# Fitting a nanobody to the strands of a putative single-stranded DNA binding protein

A site built largely from β-strands poses a mixed chemical problem. Backbone groups seek hydrogen bonds, nonpolar side chains seek cover, and charged neighbors are costly to strip of water. Here a nanobody faces such a site on a putative single-stranded DNA binding protein from Corallinophycidae. Every structure and every effect on binding described here is computed, not measured.

Target sequence: MNICLLTARVIESPKRIFHNNQYLTEFTISFPHLKKKLCCTTVICSGKMSQEAFDLYYLGDYIILEGRLLIKKSPNQKFKLVIKIINLHPAHIFINKW

Starting nanobody: QVQLVESGGGLVQAGGSLRLSCAASGATGSLKWMTWFRQAPGKEREFVAAVYVSSGYTTYLPSVKGRFTISRDNAKNTVYLQMSSLKPEDTAVYYCGGKEDDGPLDPGDFDYWGQGTQVTVSS

Predicted complex (target, then binder):
Amino acid sequence: MNICLLTARVIESPKRIFHNNQYLTEFTISFPHLKKKLCCTTVICSGKMSQEAFDLYYLGDYIILEGRLLIKKSPNQKFKLVIKIINLHPAHIFINKW
Amino acid sequence: QVQLVESGGGLVQAGGSLRLSCAASGATGSLKWMTWFRQAPGKEREFVAAVYVSSGYTTYLPSVKGRFTISRDNAKNTVYLQMSSLKPEDTAVYYCGGKEDDGPLDPGDFDYWGQGTQVTVSS
Repeated sequence: MNICLLTARVIESPKRIFHNNQYLTEFTISFPHLKKKLCCTTVICSGKMSQEAFDLYYLGDYIILEGRLLIKKSPNQKFKLVIKIINLHPAHIFINKW
Repeated sequence: QVQLVESGGGLVQAGGSLRLSCAASGATGSLKWMTWFRQAPGKEREFVAAVYVSSGYTTYLPSVKGRFTISRDNAKNTVYLQMSSLKPEDTAVYYCGGKEDDGPLDPGDFDYWGQGTQVTVSS
């Protein structure tokens, strides 16, 4: 089973990407990695979620996401974490801001 | 390749202000984060402030929040750290870091570093 659940913040607005005859939506999130530290990663939405993510989520939004972890190899031969979204929800604003 | 050059450091009395600059040159379009770190003698390099280049999102070390402001001039590929209400504890070499990819904002995960600029705050 490859499923993660995160509370995260949108730190770059969603953008549409055309790939393999379909539109994806991509954006960047931040989340606490360790106490006092942030980590960021790319999230990808496909299918019905692609349009919803593009239309309803904005820079600065706090979200709850459910997704699958993917490892991609960048052109620089580095491995990077990417999250393929299963579900997105708005988060309540009572979390500590980062 | 990206080159980072810090400037603006110096000697200042407690309560004073300084503005640090980090000029980026080269393939700067690859940068996702530009970040200020600092290092006092005998201590580990400490995160101070960061800006996400594409969106302008900022985040700060809690002890400097409200006193320091990170900003970016997109036209000049330059990041600033406006420091105010300076304390002797802020004395350190300040480093500009550039990061091309996602991941933690730890010093070991940064791709480019400047040479540092000394800030000394006297009482």

Residues are numbered sequentially along each chain, not by an antibody scheme. Replacements are always in the binder, and each mutant is made from and compared with the incumbent, the best design so far.

## 1. Y52V, D101G

In CDR2, Y52 lies against target I11, E12 and T28, hydrogen-bonding to the last. In CDR3, D101 forms a salt bridge with target K78. What do Y52V and D101G do?

Prediction: Predicted binding is stronger, and this mutant becomes the incumbent. V52 retains target I11 and E12, while G101 only grazes target C40. Binder K32 leaves the like-charged target K80 and pairs with target E12, which may outweigh the lost bonds. Neither replacement can be credited alone.

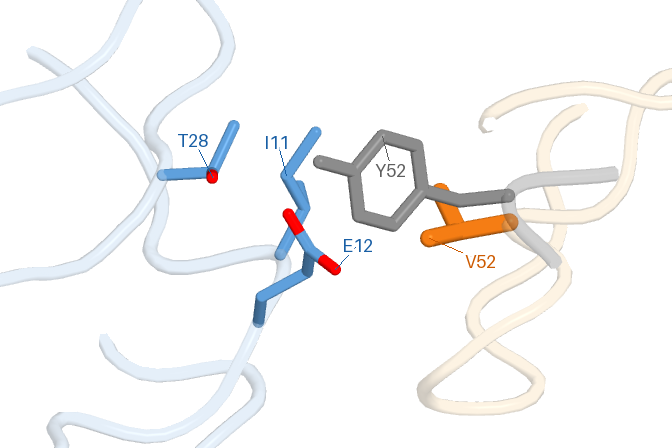
Y52V beside target I11, E12 and T28, with the old side chain gray, the new one orange and target residues blue. Dashes in these pictures mark polar contacts in a single prediction; a bond that most other predictions lack is treated as absent in the text.

## 2. D106E

Binder D106 forms a salt bridge with target K37. Does lengthening it with D106E matter?

Prediction: The replacement is predicted to be neutral and is not kept. E106 preserves the bridge and rests against target K37, so either acid seems to serve.

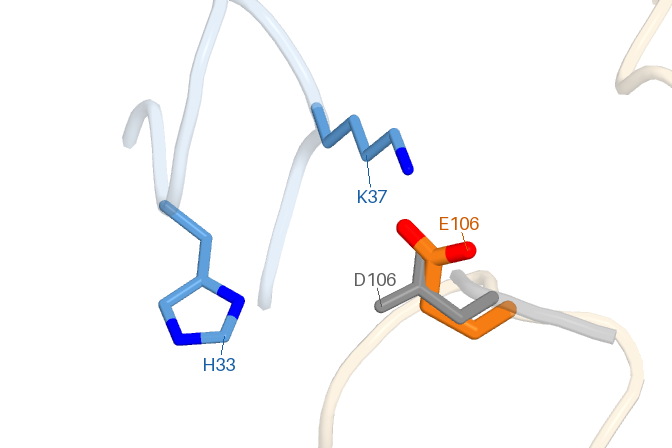
D106E with target H33 and K37.

## 3. T59Y

Binder T59, in CDR2, touches target L38. What comes of adding a ring with T59Y?

Prediction: Predicted binding is about the same, and the incumbent stays. Y59 reaches target I11, L38 and W98 and hydrogen-bonds to target S30. These added contacts do not explain the lack of gain.

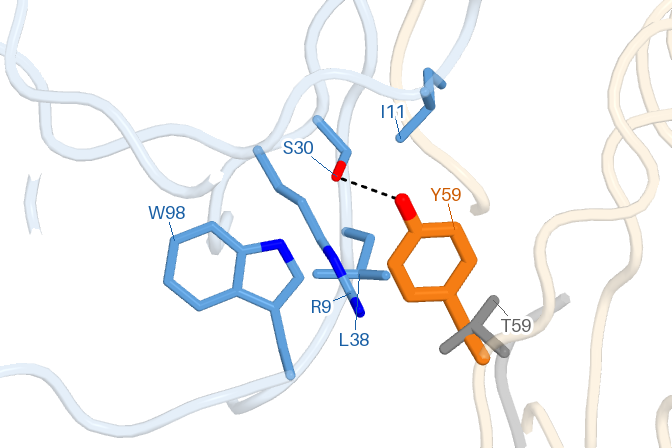
T59Y among target I11, S30, L38 and W98.

## 4. S55N, G103S

Binder S55 hydrogen-bonds to the backbone of target I11 and touches target E12 and L59. Binder G103 pairs its backbone with that of target C40. How do S55N and G103S fare?

Prediction: The pair is predicted to be strongly deleterious. No reliable pose emerges. Both positions may lack room for larger residues, but their effects cannot be separated here.

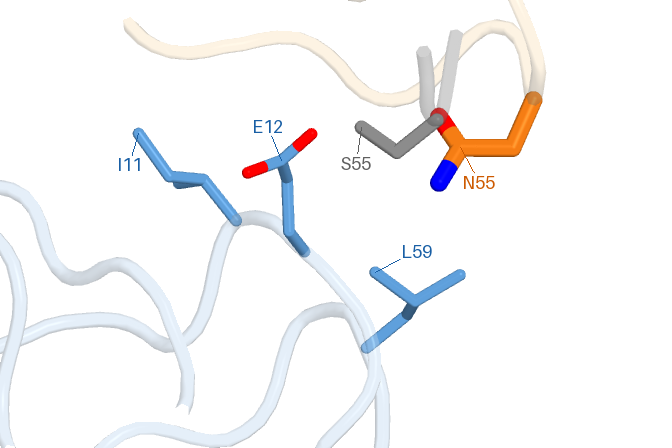
S55N near target I11, E12 and L59.

## 5. Y57L

Binder Y57, in CDR2, rests on target R9, I11 and L59. What happens when Y57L makes it aliphatic?

Prediction: The replacement is predicted to be beneficial and is carried forward. L57 keeps the same partners, and the backbone of binder T58 gains a hydrogen bond to target R9. Leucine probably fits the patch better, letting the neighboring backbone settle.

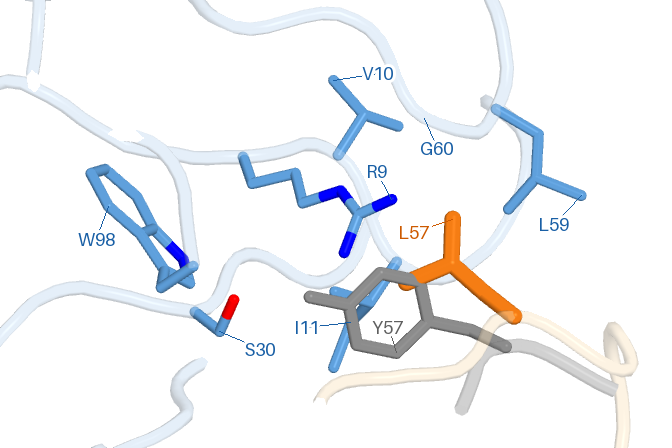
Y57L against target R9, I11 and L59.

## 6. S55I, L57A

Binder S55 bonds to the target I11 backbone, while L57 covers target R9, I11 and L59. What follows from S55I with L57A?

Prediction: Predicted binding is much weaker. I55 takes over leucine's partners, A57 only brushes target R9 and W98, and the pose shifts. The hydrogen bonds from binder S54, S55 and T58 to target E12, I11 and R9, respectively, disappear, suggesting that relocated bulk cannot replace that network.

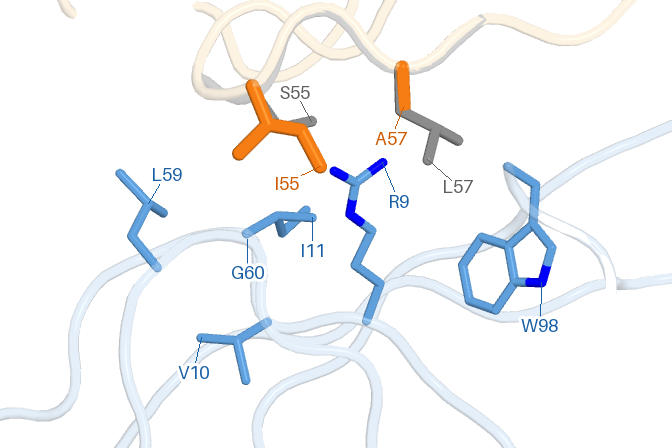
S55I and L57A near target R9, I11 and L59, with the old binder laid onto the new pose.

## 7. W33F, V52Y, T59M, D102L

Binder W33, in CDR1, touches target I11 and C40; V52 touches target I11, and T59 target L38. Binder D102 lies on target C40 and T41, hydrogen-bonds to target T42 and pairs with target K80. What is the net effect of W33F, V52Y, T59M and D102L?

Prediction: Predicted binding is much stronger, giving a new incumbent. F33 keeps tryptophan's partners, Y52 hydrogen-bonds to target E12, M59 adds target W98, and L102 covers target T28, C40 and T41. Binder framework residues F47 and L61 meet target L38 and K36, respectively. Better nonpolar packing plausibly outweighs the salt bridges lost at binder positions 32, 102 and 106, though the credit belongs to the set.

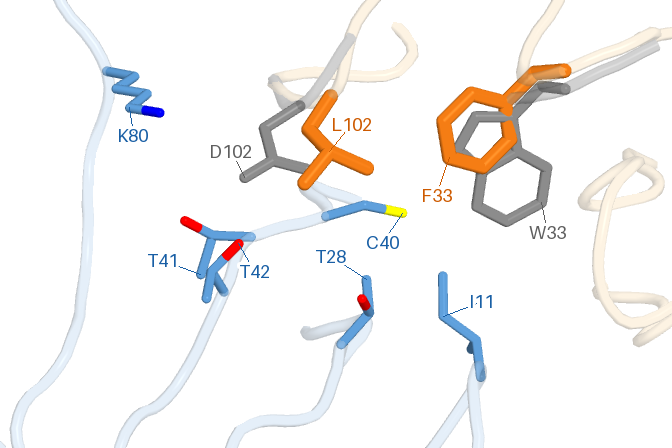
D102L and W33F with target I11, T28, C40, T42 and K80.

## 8. L102N

Binder L102 sits on target T28, C40 and T41. How does L102N, similar in size but polar, compare?

Prediction: This replacement is predicted to be deleterious. N102 makes only glancing contact there, suggesting that the cysteine and the threonine methyl groups suit a nonpolar partner.

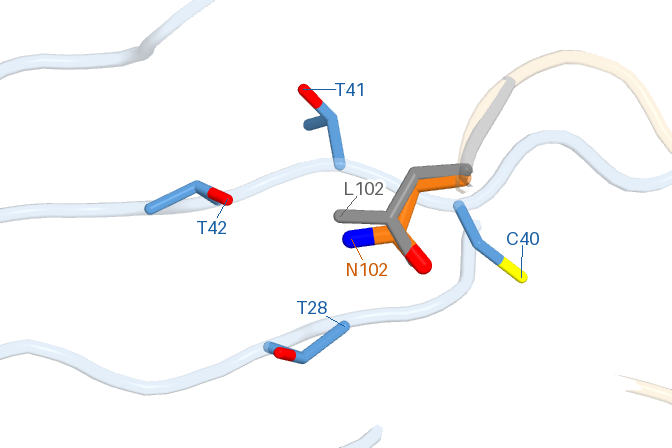
L102N beside target T28, C40, T41 and T42.

## 9. S55D, D106N

Binder S55 bonds to the target I11 backbone, and D106 now bonds to target H33. What if S55D and D106N relocate a negative charge?

Prediction: Predicted binding is far weaker, with no dependable pose. Charged aspartate cannot donate a hydrogen bond as serine can, and target E12 might repel it, but D106N may also contribute.

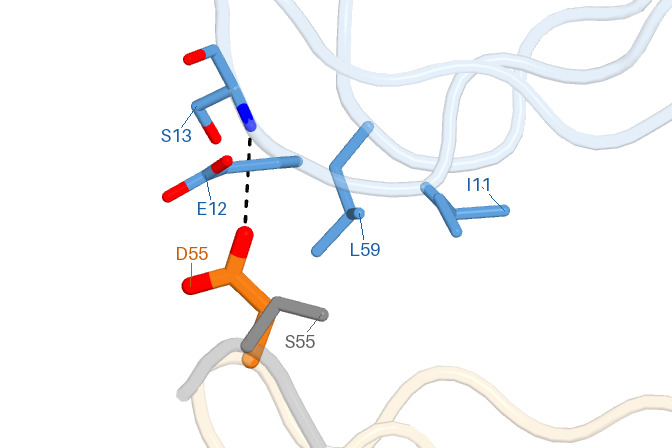
S55D near target I11, E12, S13 and L59.

## 10. F33Y, L57Y, M59T, L102N

Binder F33 and L57 share target I11, M59 meets target L38 and W98, and L102 covers target T28, C40 and T41. What do the more polar F33Y, L57Y, M59T and L102N bring?

Prediction: Together they are predicted to be strongly deleterious. N102 bonds to target T42 but leaves target T28, T59 misses target W98, and binder Y33 and Y52 lose target I11. Widespread loss of packing is the likely cost.

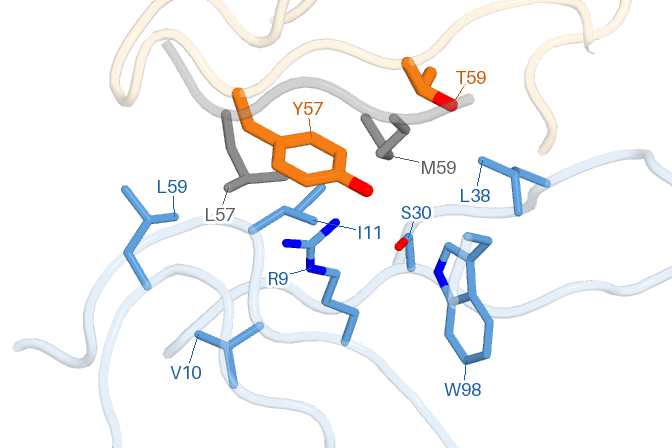
L57Y and M59T among target R9, I11, L38 and W98.

## 11. Y52P, S55R

Binder Y52 touches target I11 and bonds to target E12; S55 bonds to the target I11 backbone. How does CDR2 respond to Y52P and S55R?

Prediction: Predicted binding is weaker. Both new residues scarcely reach the target. A new backbone bond from binder L57 to target I11, and a salt bridge from binder K32 to target E12, may cushion the loss.

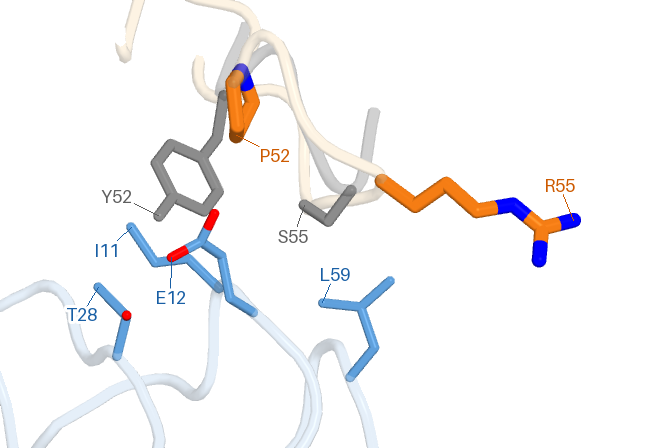
Y52P and S55R with target I11, E12, T28 and L59.

## 12. L57R, L102F, G103F, D106S

Binder L57 lies by target R9, L102 and G103 engage target C40, and D106 bonds to target H33. What results from L57R, L102F, G103F and D106S?

Prediction: The combination is predicted to be severely deleterious, and its placement is uncertain. Repulsion from target R9 and crowding near target C40 are both possible causes.

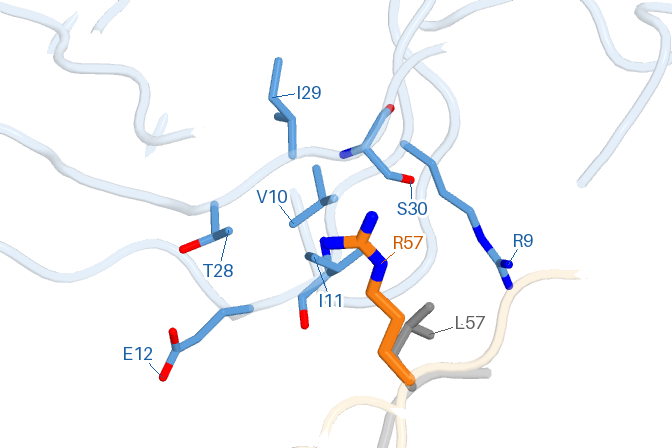
L57R near target R9, I11 and S30, with the mutant laid onto the earlier design's pose.

## 13. F33M, S55Y, L102F, G103S

Binder F33, L102 and G103 all contact target C40, while S55 bonds to target I11. Where do F33M, S55Y, L102F and G103S lead?

Prediction: Predicted binding is much weaker. Without a trustworthy pose, contacts cannot explain why, although this mutant shares G103S and the loss of S55 with mutant 4.

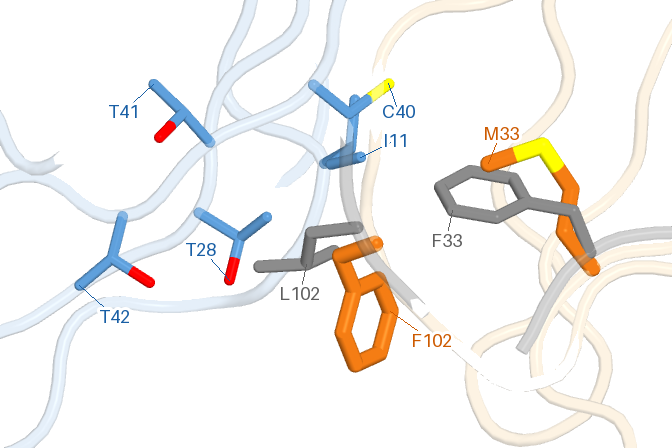
L102F and F33M near target I11, T28 and C40, with the mutant laid onto the earlier design's pose.

## 14. Y52L, S55Y, G103Y, L105M

Binder Y52 and S55 engage target I11, while G103 and L105 pair backbones with target C40 and L38, respectively. What about Y52L, S55Y, G103Y and L105M?

Prediction: These replacements are predicted to be highly deleterious. No convincing arrangement is found, perhaps because hydrogen bonds to two target strands are disturbed at once.

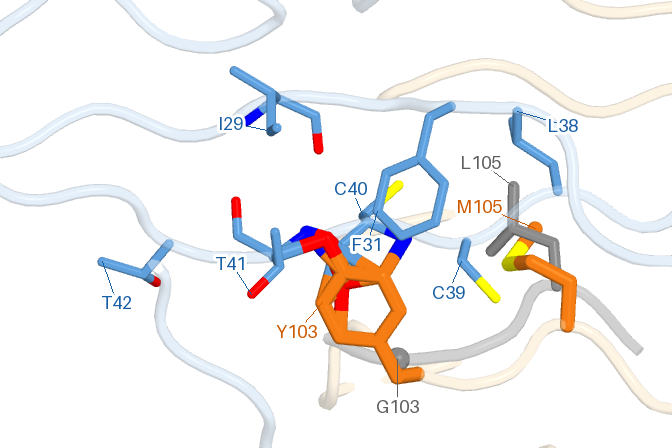
G103Y and L105M beside target L38, C39 and C40.

## 15. G103I

Binder G103 bonds to target C40 through its backbone. What does adding a side chain with G103I do?

Prediction: With this replacement alone, predicted binding is far weaker and the pose becomes unreliable. Glycine probably permits a close approach or backbone conformation that β-branched isoleucine cannot. That could also account for the other mutants at this position.

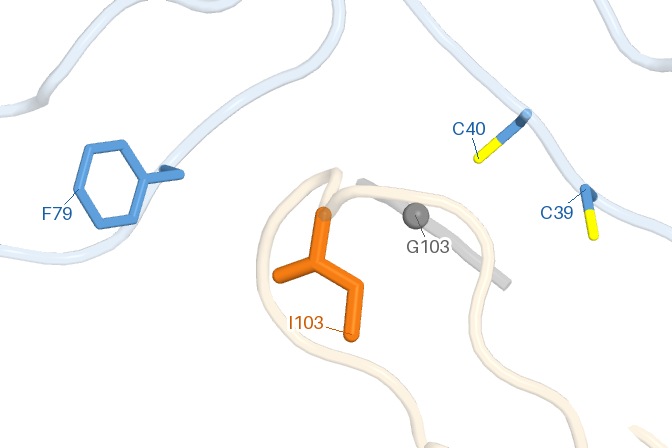
G103I with target C39, C40 and F79.

## 16. L57S, L102Y

Binder L57 covers target R9, I11 and L59; L102 covers target T28, C40 and T41. How do the smaller L57S and larger L102Y balance out?

Prediction: The pair is predicted to be deleterious. S57 bonds to the target I11 backbone but gives up target R9 and L59, while Y102 extends to target T42 and K80. The new contacts apparently do not repay the loss of the leucines.

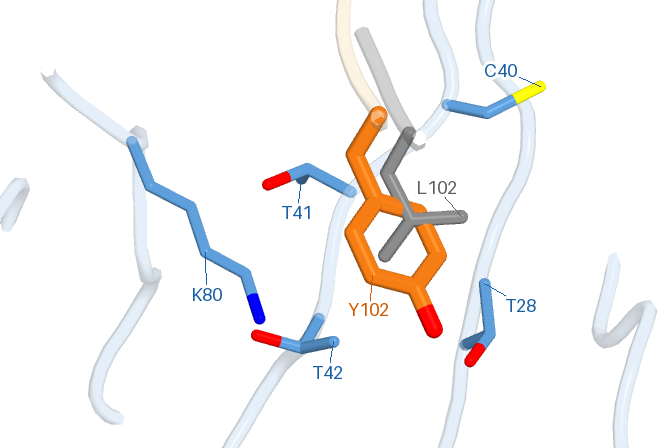
L102Y against target T28, C40, T41, T42 and K80.

## 17. L105R, D106Y

Binder L105 pairs backbones with target L38 and nestles against target L38 and C40; D106 bonds to target H33. What is the effect of L105R and D106Y?

Prediction: Predicted binding is much weaker, and no pose is credible. Arginine may be ill suited to a nonpolar spot near target K37, but the tyrosine's share is unknown.

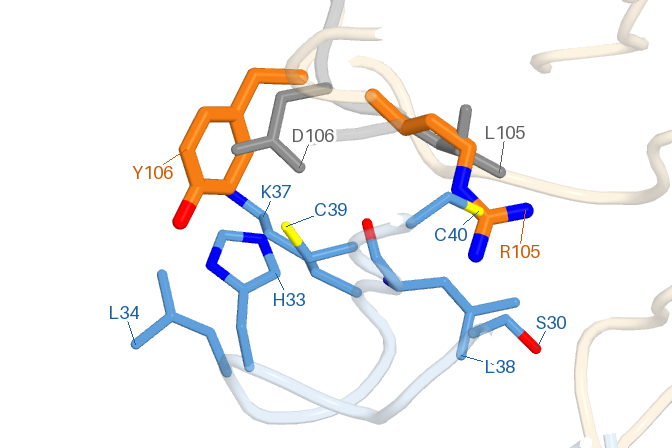
L105R and D106Y near target H33, K37, L38 and C40, with the mutant laid onto the earlier design's pose.

## 18. S55L, G103F, P104I, D106E

Binder S55, G103 and D106 hydrogen-bond to target I11, C40 and H33, respectively, and P104 touches target C39. How do S55L, G103F, P104I and D106E perform?

Prediction: The set is predicted to be strongly deleterious, leaving the pose unresolved. D106E is neutral in an earlier design, so suspicion falls on the others, especially the loss of glycine.

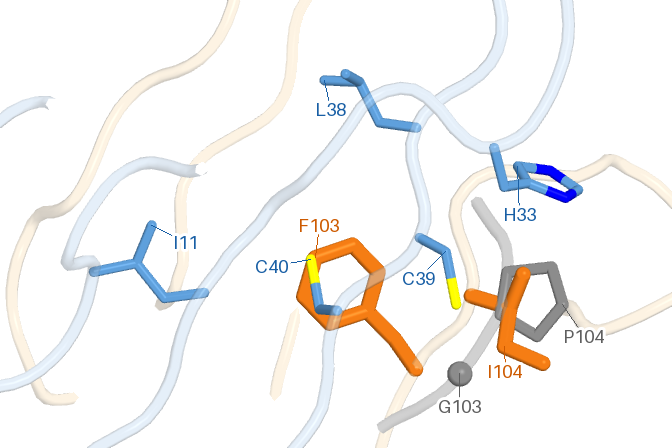
G103F and P104I near target L38, C39 and C40, with the mutant laid onto the earlier design's pose.

## 19. L57Y

Binder L57 still contacts target R9, I11 and L59. What does L57Y do now that its neighbors have changed?

Prediction: Predicted binding is weaker, and the incumbent stays. Y57 hydrogen-bonds to target R9, but binder T58 loses its own bond there, and binder M59 and K65 lose contacts with target W98. Mirroring mutant 5, this suggests that the ring unsettles its neighbors.

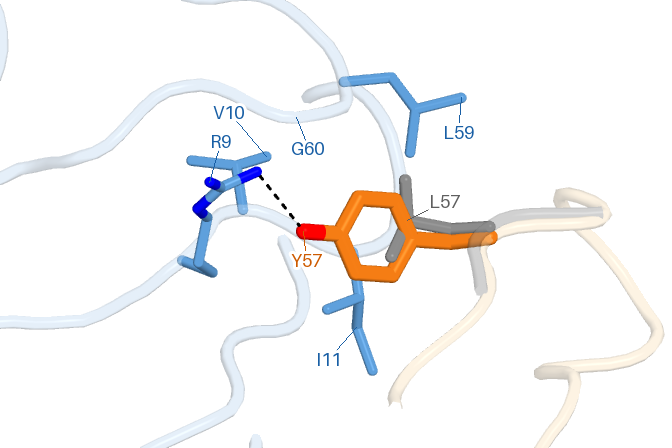
L57Y with target R9, I11, L59 and G60.

## The best design and what the target wants

Mutant 7 is the best overall, with predicted binding much stronger than at the start and a confidently modelled interface. It carries W33F, Y57L, T59M, D101G and D102L, with position 52 back at tyrosine.

Final sequence: QVQLVESGGGLVQAGGSLRLSCAASGATGSLKFMTWFRQAPGKEREFVAAVYVSSGLTMYLPSVKGRFTISRDNAKNTVYLQMSSLKPEDTAVYYCGGKEGLGPLDPGDFDYWGQGTQVTVSS

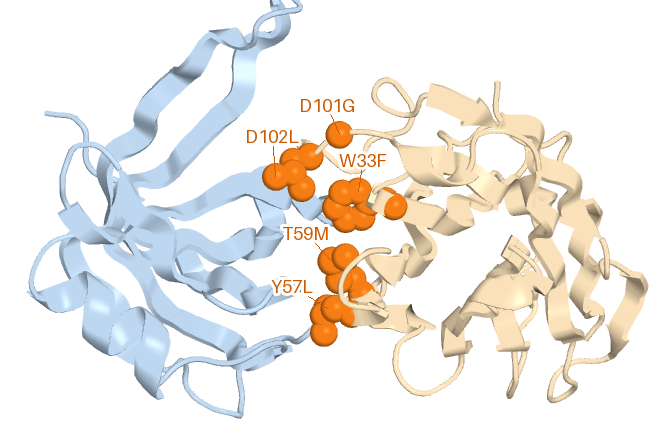
The final complex, with the target pale blue, the binder pale orange and side chains that differ from the start as orange spheres.

The predictions favor backbone hydrogen bonds surrounded by moderately sized nonpolar side chains. In CDR3, binder G103 and L105 pair with the target strand at C40 and L38. Single replacements support glycine over isoleucine at 103, leucine over asparagine at 102, and leucine over tyrosine at 57, beside target I11.

Binder F33, Y52 and M59 complete the cover of target I11, L38, C40 and W98, but are favored only as part of a group. Serine at 55 and leucine at 105 also look worth keeping, though neither is replaced alone.

The predictions argue against adding a side chain at 103, putting bulk or charge at 55, and exchanging the interface leucines for polar residues, even when the exchange offers a new hydrogen bond.